A lone histidine on a loop, surrounded by helical residues, marked the site where this antibody Fv met its target, SKP1-like protein 7 of Arabidopsis thaliana. Every structure and outcome here was computed, and none came from an assay.

Target: MSTKKIMLKSSDGKMFEIEEETARQCQTIAHMIEAECTDNVIPVSNVTSEILEMVIEYCNKHHVDAANPCSDEDLKKWDKEFMEKDQYTIFHLMNAAYDLHIKSLLALAYQTVADMVNDNKWAFE

Starting Fv: VH: EVQLVQSGAEVKKPGSSVKVSCKASGYGSSLYVIHWVRQAPGQGLEWIGEITFTRGWEKYNQKFKDRATLTVDKSTSTAYMELSSLRSEDTAVYYCARSDIFLSELAFPVWGQGTLVTVSS VL: DIQMTQSPSSVSASVGDRVTITCKASQSIDDSLAWYQQKPGKSPKLLIYKAGNLASGVPSRFSDSGSGTDFTLTISSLQPEDFATYFCQQDFVPPVTFGGGTKVEIK

Backbone model:
């Protein structure tokens, strides 16, 4: 068993070293790992470093909690707290989740936007 | 009940373009993704791409990226798929299908009736 | 791209028979698999989603099993309306890909 690291490169050029197992929680990154034989750097071209850091945090949490048999209620609470962000951040997280094909994060972001619209807190179209 | 209604059959010459429409009707959220899938006679299903209805964000099968263009018109609840530089092997039934962003695990529960596109000289 | 290999390509069966169709992904897709039924001249109809989940209105004689790369669709007692072509689908990562289909024909 080897602990292999991979490098992700954000759109603004910042490098993130993460464990391969953590990266595989993101379906698109897992596929890129298998498609990119031995490439050391995986570009995430449409995601800034600030947003990519949040995406990695989400993937880390959802990987770790998959090993915890009581995780559903804890994940729901964590997801709610994770989405306590301003509308610009939520919008960019939504875009990143779509680009990276992270269906659970996309649904979470859309629900948050729907709630903001209902509370008249959403300025984007 | 959500329904997807597509435009009628088309006959095209090689080298031309076709634009197929897919109108969503019925009550429901506008938070969905429209997928385009084609099926050549006697063949399997081939995904062309998708477009998010509210944001207009697109993904394409690399095979079609240079020839396919997906668009939406939110005012008419209509999605469009345009395929250019048509060849005889593009003869197929073209389907639109819907996935729901909140119920994405349901795959494609709603399909249009299909649009036959025939490309012949 | 994730290739979906479906077998057999066709099966001849009688009403009441048990029919098993397999679908193999070229890499793990976890449980992100769906099954569709398609009758001639009709659009596909969703049968099973997220491996193991029966779509609304689909008879309980349809079931599937598997995760990762190997999946099966089972029709426990074939009915006259079940003669059709069946496709598996992955939506784990784009592009969305389908199996080549299995035609279930009357013997």

Numbering runs sequentially along each chain. At the start, the target's loop histidine, H101, met both antibody chains. CDR-H2 gathered around target Y98, CDR-H1 and CDR-H3 leaned on target Y110, and CDR-L3 reached target Q27, H31 and K103.

## Step 1: heavy-chain E58L

Heavy-chain E58L was predicted to make the Fv bind no differently. Glutamate and leucine alike only grazed target Y98, which suggested that this CDR-H2 side chain contributed little. The starting design remained the incumbent.

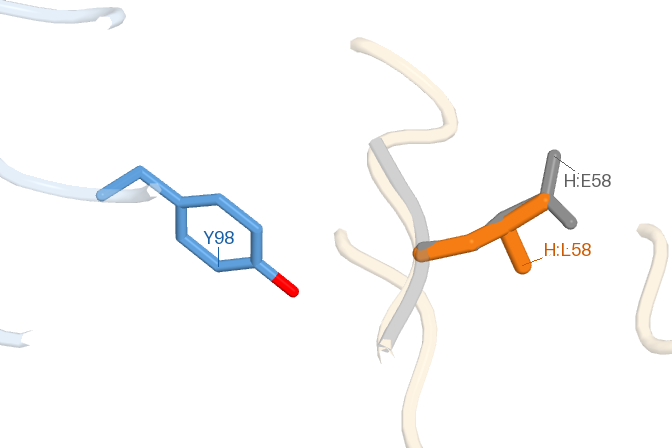
Heavy-chain E58L beside target Y98, with the old side chain gray, the new one orange and target residues blue. Only one of the repeated predictions is pictured each time, with dashes for its possible hydrogen bonds; the text follows the consensus of the predictions, so the two can differ.

## Step 2: heavy-chain K59H/I101Y

With heavy-chain K59H/I101Y, predicted engagement fell far below the incumbent's. The CDR-H2 lysine had hydrogen-bonded to target H101 and the Y98 backbone, while the CDR-H3 isoleucine had rested on target L106 and Y110. The variant could not be placed reliably, so neither change could be singled out.

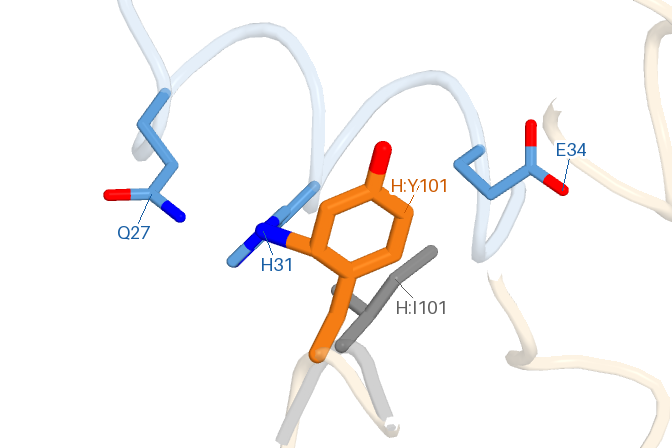
Heavy-chain I101Y with target Q27, H31 and E34, the old binder overlaid on the new pose.

## Step 3: heavy-chain E50V/F102N

For heavy-chain E50V/F102N, the computed strength of binding shrank sharply. Valine could not supply the glutamate's hydrogen bond from CDR-H2 to target Y98, and asparagine lacked the CDR-H3 ring that had covered target Y110 and Q111. Either loss might have mattered, but the new pose was too uncertain to tell.

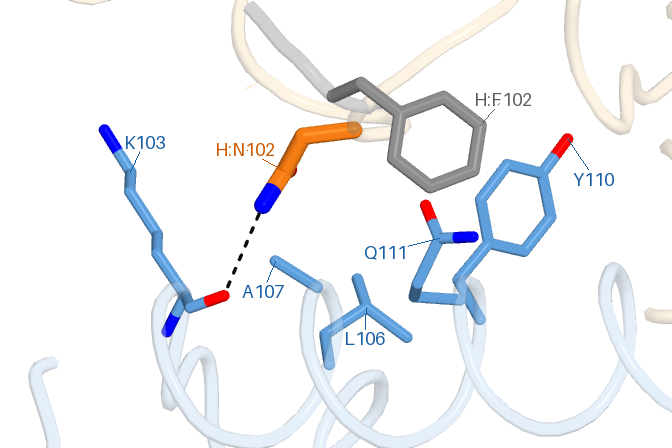
Heavy-chain F102N among target K103, L106, A107, Y110 and Q111.

## Step 4: heavy-chain F102H/light-chain F92Y

Heavy-chain F102H/light-chain F92Y left the Fv binding about as well in the model. The histidine gave up packing on target Y110 but hydrogen-bonded to target Q111, perhaps an even trade. In CDR-L3, the tyrosine stayed against target Q27 and added a backbone hydrogen bond to target H101. Neither change was kept.

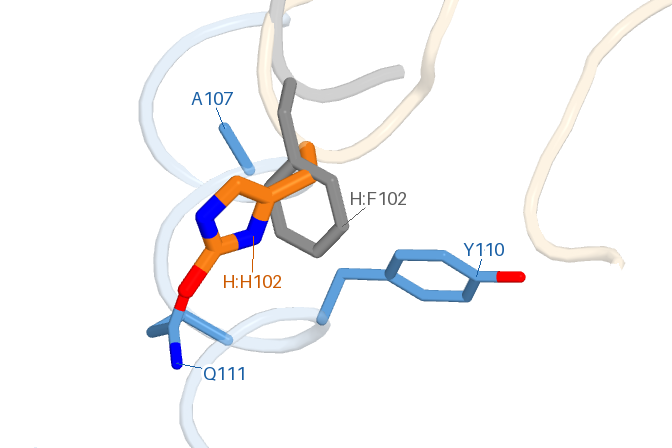
Heavy-chain F102H near target A107, Y110 and Q111.

## Step 5: heavy-chain S104D

Heavy-chain S104D reduced predicted engagement relative to the incumbent. This CDR-H3 serine had just brushed target K103, so an aspartate might have been expected to pair with the lysine. No dependable pose emerged, however, and the contacts left the decline unexplained.

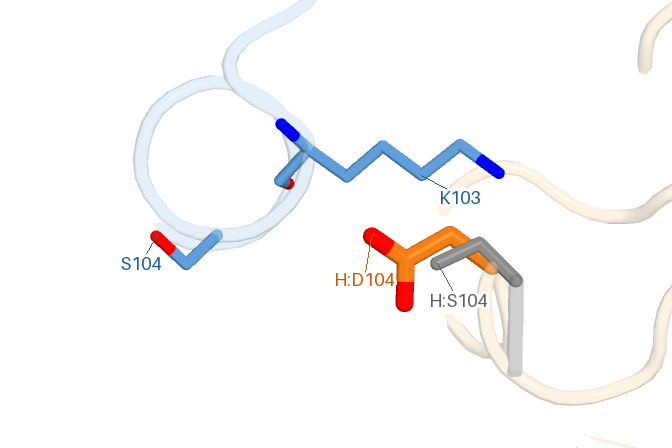
Heavy-chain S104D beside the target's K103 and S104.

## Step 6: heavy-chain R55K/W57F

For heavy-chain R55K/W57F, the modelled strength of binding persisted, although the pose shifted. The arginine had touched target F91 and the E125 backbone, whereas the lysine lay on target V113 and V117. Phenylalanine kept the tryptophan's packing against target F91, M94, N95 and Y98 and added Y110, but its backbone no longer bonded to Y98. Heavy-chain K59 lost its hydrogen bonds too. New packing may have offset those losses, and the incumbent stayed.

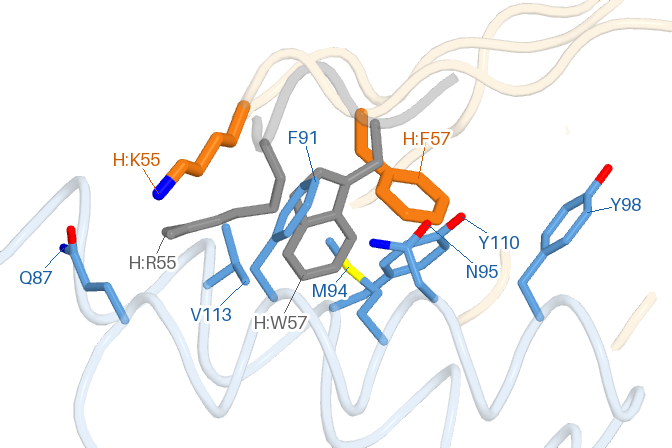
Heavy-chain R55K/W57F with target F91, M94, N95, Y98, Y110 and V113, the old binder overlaid on the new pose.

## Step 7: heavy-chain F102L/light-chain D91N

Heavy-chain F102L/light-chain D91N was predicted to make the Fv bind far worse. The pair removed both the aromatic ring on target Y110 and Q111 and the CDR-L3 charge that had formed a salt bridge with target K103. Without a trustworthy pose, the cost could not be divided between them.

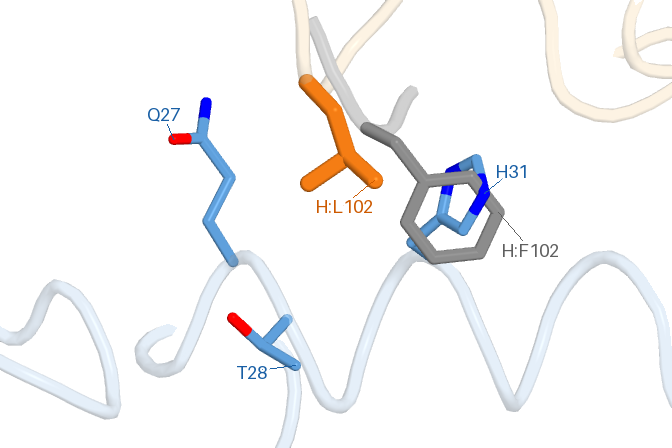
Heavy-chain F102L with target Q27, T28 and H31, the old binder overlaid on the new pose.

## Step 8: heavy-chain T52L/L106D

With heavy-chain T52L/L106D, predicted engagement improved, and this variant became the incumbent. The CDR-H2 leucine kept the threonine's contact with target Y98 and also reached target Y110. In CDR-H3, a leucine with no stable partner gave way to an aspartate that formed a salt bridge with target K103. Both the added nonpolar surface and the charge pairing were plausible sources of the gain.

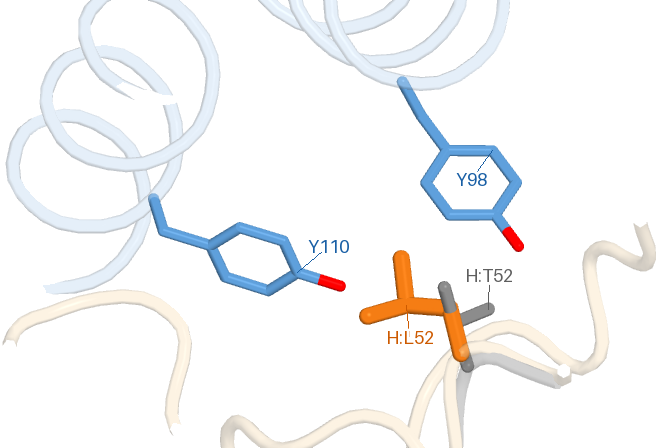
Heavy-chain T52L beside target Y98 and Y110.

## Step 9: light-chain F92H

For light-chain F92H, the computed strength of binding shrank. Phenylalanine had lain against target Q27 and A30, and histidine retained only Q27, while several heavy-chain contacts with target Y98 and Y110 slipped. A new backbone hydrogen bond to target H101 did not compensate. Since tyrosine had been tolerated in step 4, the smaller, more polar ring was probably a poorer fit.

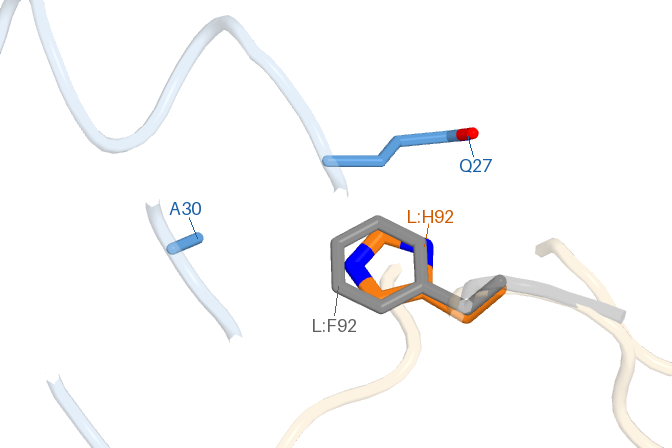
Light-chain F92H next to target Q27 and A30.

## Step 10: light-chain D91N

On its own, light-chain D91N was predicted to make the Fv bind worse. Asparagine preserved the backbone hydrogen bonds to target H101 and K103 but lost the side-chain bond to the histidine and the salt bridge with the lysine. Because amide and acid are nearly the same shape, the result pointed to the missing negative charge.

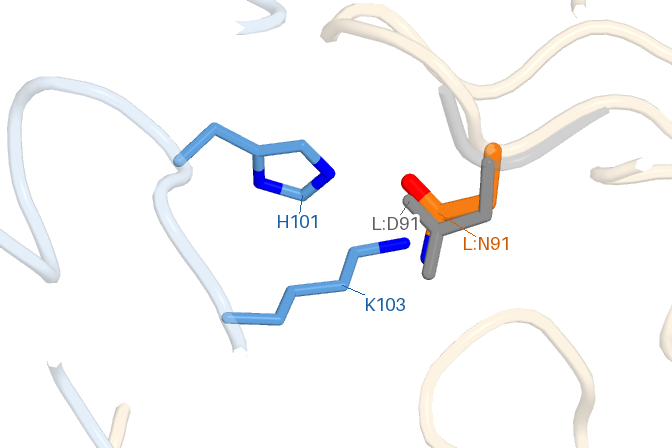
Light-chain D91N with target H101 and K103.

## Step 11: light-chain S32N/V93T

Light-chain S32N/V93T slightly reduced modelled engagement relative to the incumbent. The CDR-L1 asparagine hydrogen-bonded to target Q27, which the serine had hardly reached. The CDR-L3 threonine kept the valine's contact with target H31 but exchanged Q27 for A30. Light-chain D1 also approached target E34, gaining a backbone hydrogen bond while bringing like charges together. The small net loss had no clear single cause.

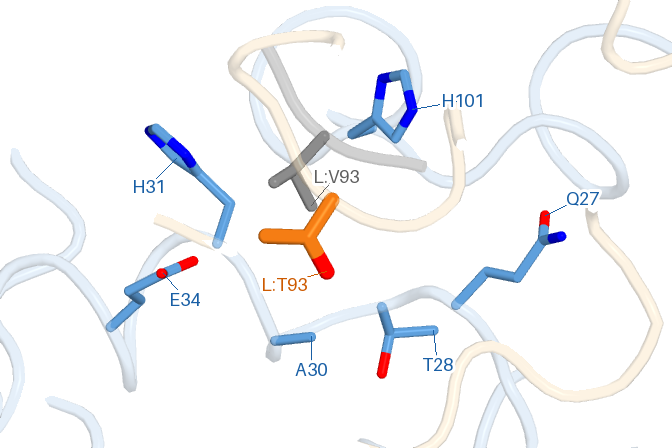
Light-chain V93T among target Q27, A30, H31 and E34.

## Step 12: heavy-chain R55F

For heavy-chain R55F, the predicted strength of binding grew slightly. The arginine had offered a hydrogen bond to the backbone of target E125, whereas phenylalanine settled against target F91, M94 and Y110, a nonpolar patch suited to a ring. Heavy-chain L52, T54 and I101 lost contacts with target Y110, which may have limited the gain. The change was carried forward.

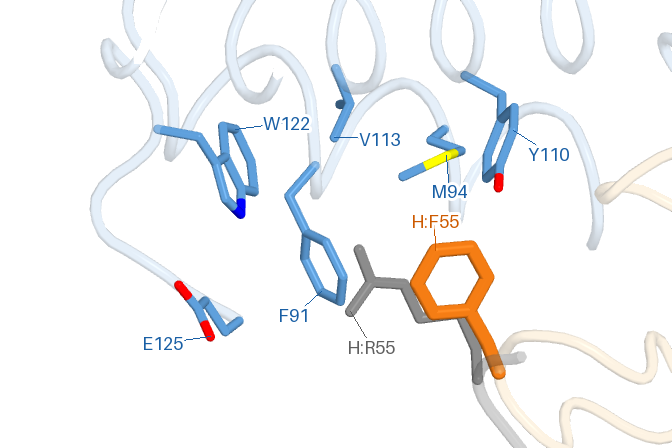
Heavy-chain R55F with target F91, M94, Y110 and E125.

## Step 13: light-chain F92N

Light-chain F92N made the Fv bind worse in the model. Where phenylalanine had pressed against target Q27, asparagine only skimmed Q27 and H101, and light-chain Q27 lost its hydrogen bond to target H31. As with histidine, the likely reason was that a smaller polar side chain could not replace the broad aromatic face.

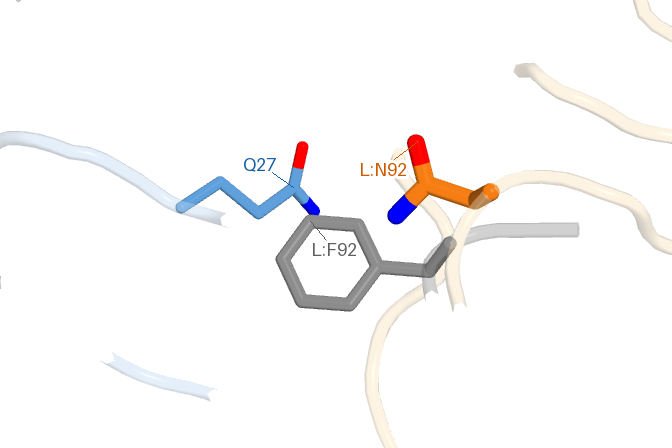
Light-chain F92N beside target Q27.

## Step 14: heavy-chain E58T/S99E

Heavy-chain E58T/S99E improved predicted engagement, and both changes entered the incumbent. The CDR-H3 serine had made no lasting contact, but glutamate lay along target K103 and formed a salt bridge, joining heavy-chain D106 and light-chain D91. The threonine, like the glutamate it replaced, scarcely met target Y98. The new bridge offered a plausible explanation, though no variant separated the two changes.

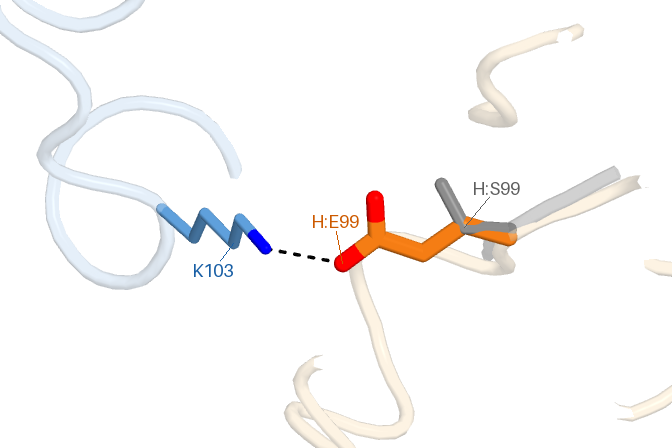
Heavy-chain S99E next to target K103.

## Step 15: heavy-chain K59M/I101V

For heavy-chain K59M/I101V, the computed strength of binding held steady. Methionine lost the lysine's hydrogen bonds but kept its packing against target Y98 and D99, and valine touched target K103 and L106 as isoleucine had. Preserving the packing was apparently enough, but the incumbent was unchanged.

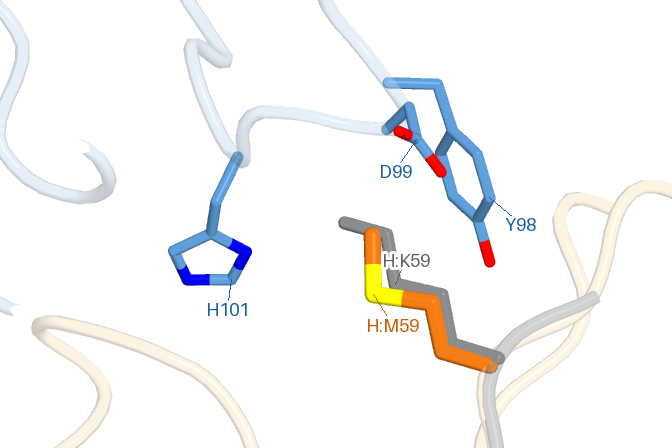
Heavy-chain K59M with target Y98, D99 and H101.

## Step 16: heavy-chain K59W

Heavy-chain K59W was predicted to make little difference to binding and was not retained. Tryptophan lost the lysine's bond to target H101, but it still lay against target Y98, bonded to it through its own backbone, and hydrogen-bonded to the backbone of target D99. A positive charge seemed dispensable here.

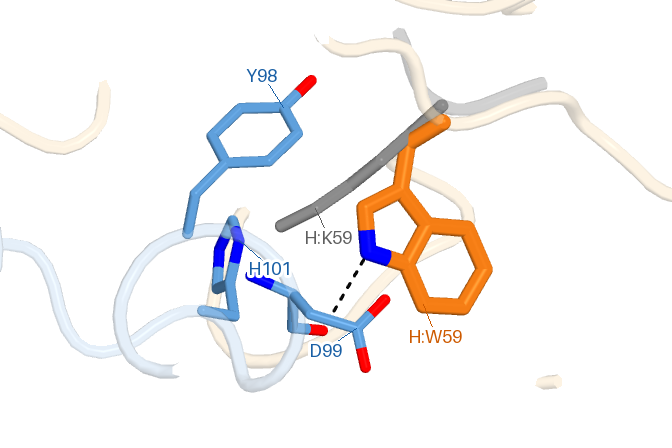
Heavy-chain K59W beside target Y98, D99 and H101.

## Step 17: heavy-chain T54L/light-chain D91Y

With heavy-chain T54L/light-chain D91Y, predicted engagement dropped below the incumbent's. The CDR-H2 leucine turned a glancing contact with target Y110 into packing, although heavy-chain S30 and F55 lost hold of that ring. The tyrosine kept a backbone bond to target H101 but forfeited the aspartate's side-chain bond there and its salt bridge with target K103. That echoed step 10, though the leucine may have shared the cost.

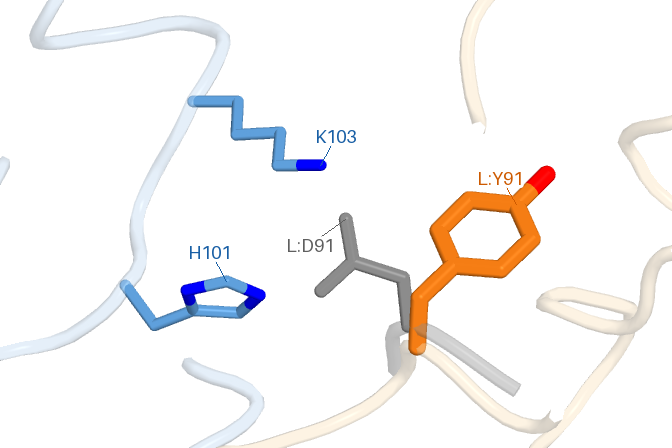
Light-chain D91Y near target H101 and K103.

## The final design and what the target favored

The best design was the incumbent from step 14, carrying heavy-chain T52L/R55F/E58T/S99E/L106D with an unchanged light chain. It was predicted to bind far better than the start, and its interface was modelled with confidence.

Final Fv: VH: EVQLVQSGAEVKKPGSSVKVSCKASGYGSSLYVIHWVRQAPGQGLEWIGEILFTFGWTKYNQKFKDRATLTVDKSTSTAYMELSSLRSEDTAVYYCAREDIFLSEDAFPVWGQGTLVTVSS VL: DIQMTQSPSSVSASVGDRVTITCKASQSIDDSLAWYQQKPGKSPKLLIYKAGNLASGVPSRFSDSGSGTDFTLTISSLQPEDFATYFCQQDFVPPVTFGGGTKVEIK

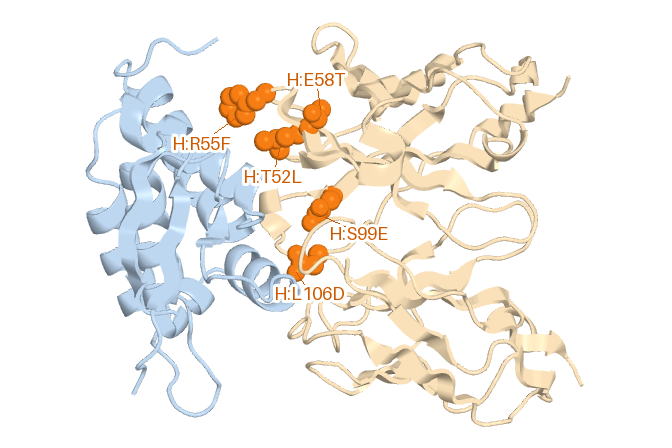
The whole final complex, with the target pale blue, the binder pale orange and side chains differing from the start as orange spheres.

The predictions favored acids around target K103, at light-chain 91 and heavy-chain 99 and 106. The evidence was most direct for light-chain D91, which also bonded to target H101, because the other two arrived in paired changes. Placement appeared to matter, since aspartate at heavy-chain 104 fared worse.

They also favored nonpolar and aromatic side chains over target F91, M94, Y98, L106 and Y110. Heavy-chain L31, L52, F55, W57, I101 and F102 supplied that cover, with hydrogen bonds from heavy-chain E50 and S30 to the two tyrosines. Against target Q27, light-chain 92 did best with phenylalanine, or tyrosine in a paired change. Heavy-chain 58 seemed permissive, and heavy-chain 59 accepted lysine, methionine or tryptophan lying on target Y98.

The changes to avoid, by these predictions, were removing the charge at light-chain 91 and putting a smaller polar residue at light-chain 92. Heavy-chain K59H/I101Y and both pairs that took the aromatic ring from heavy-chain 102 fared worst, although none of those losses was traced to a single residue.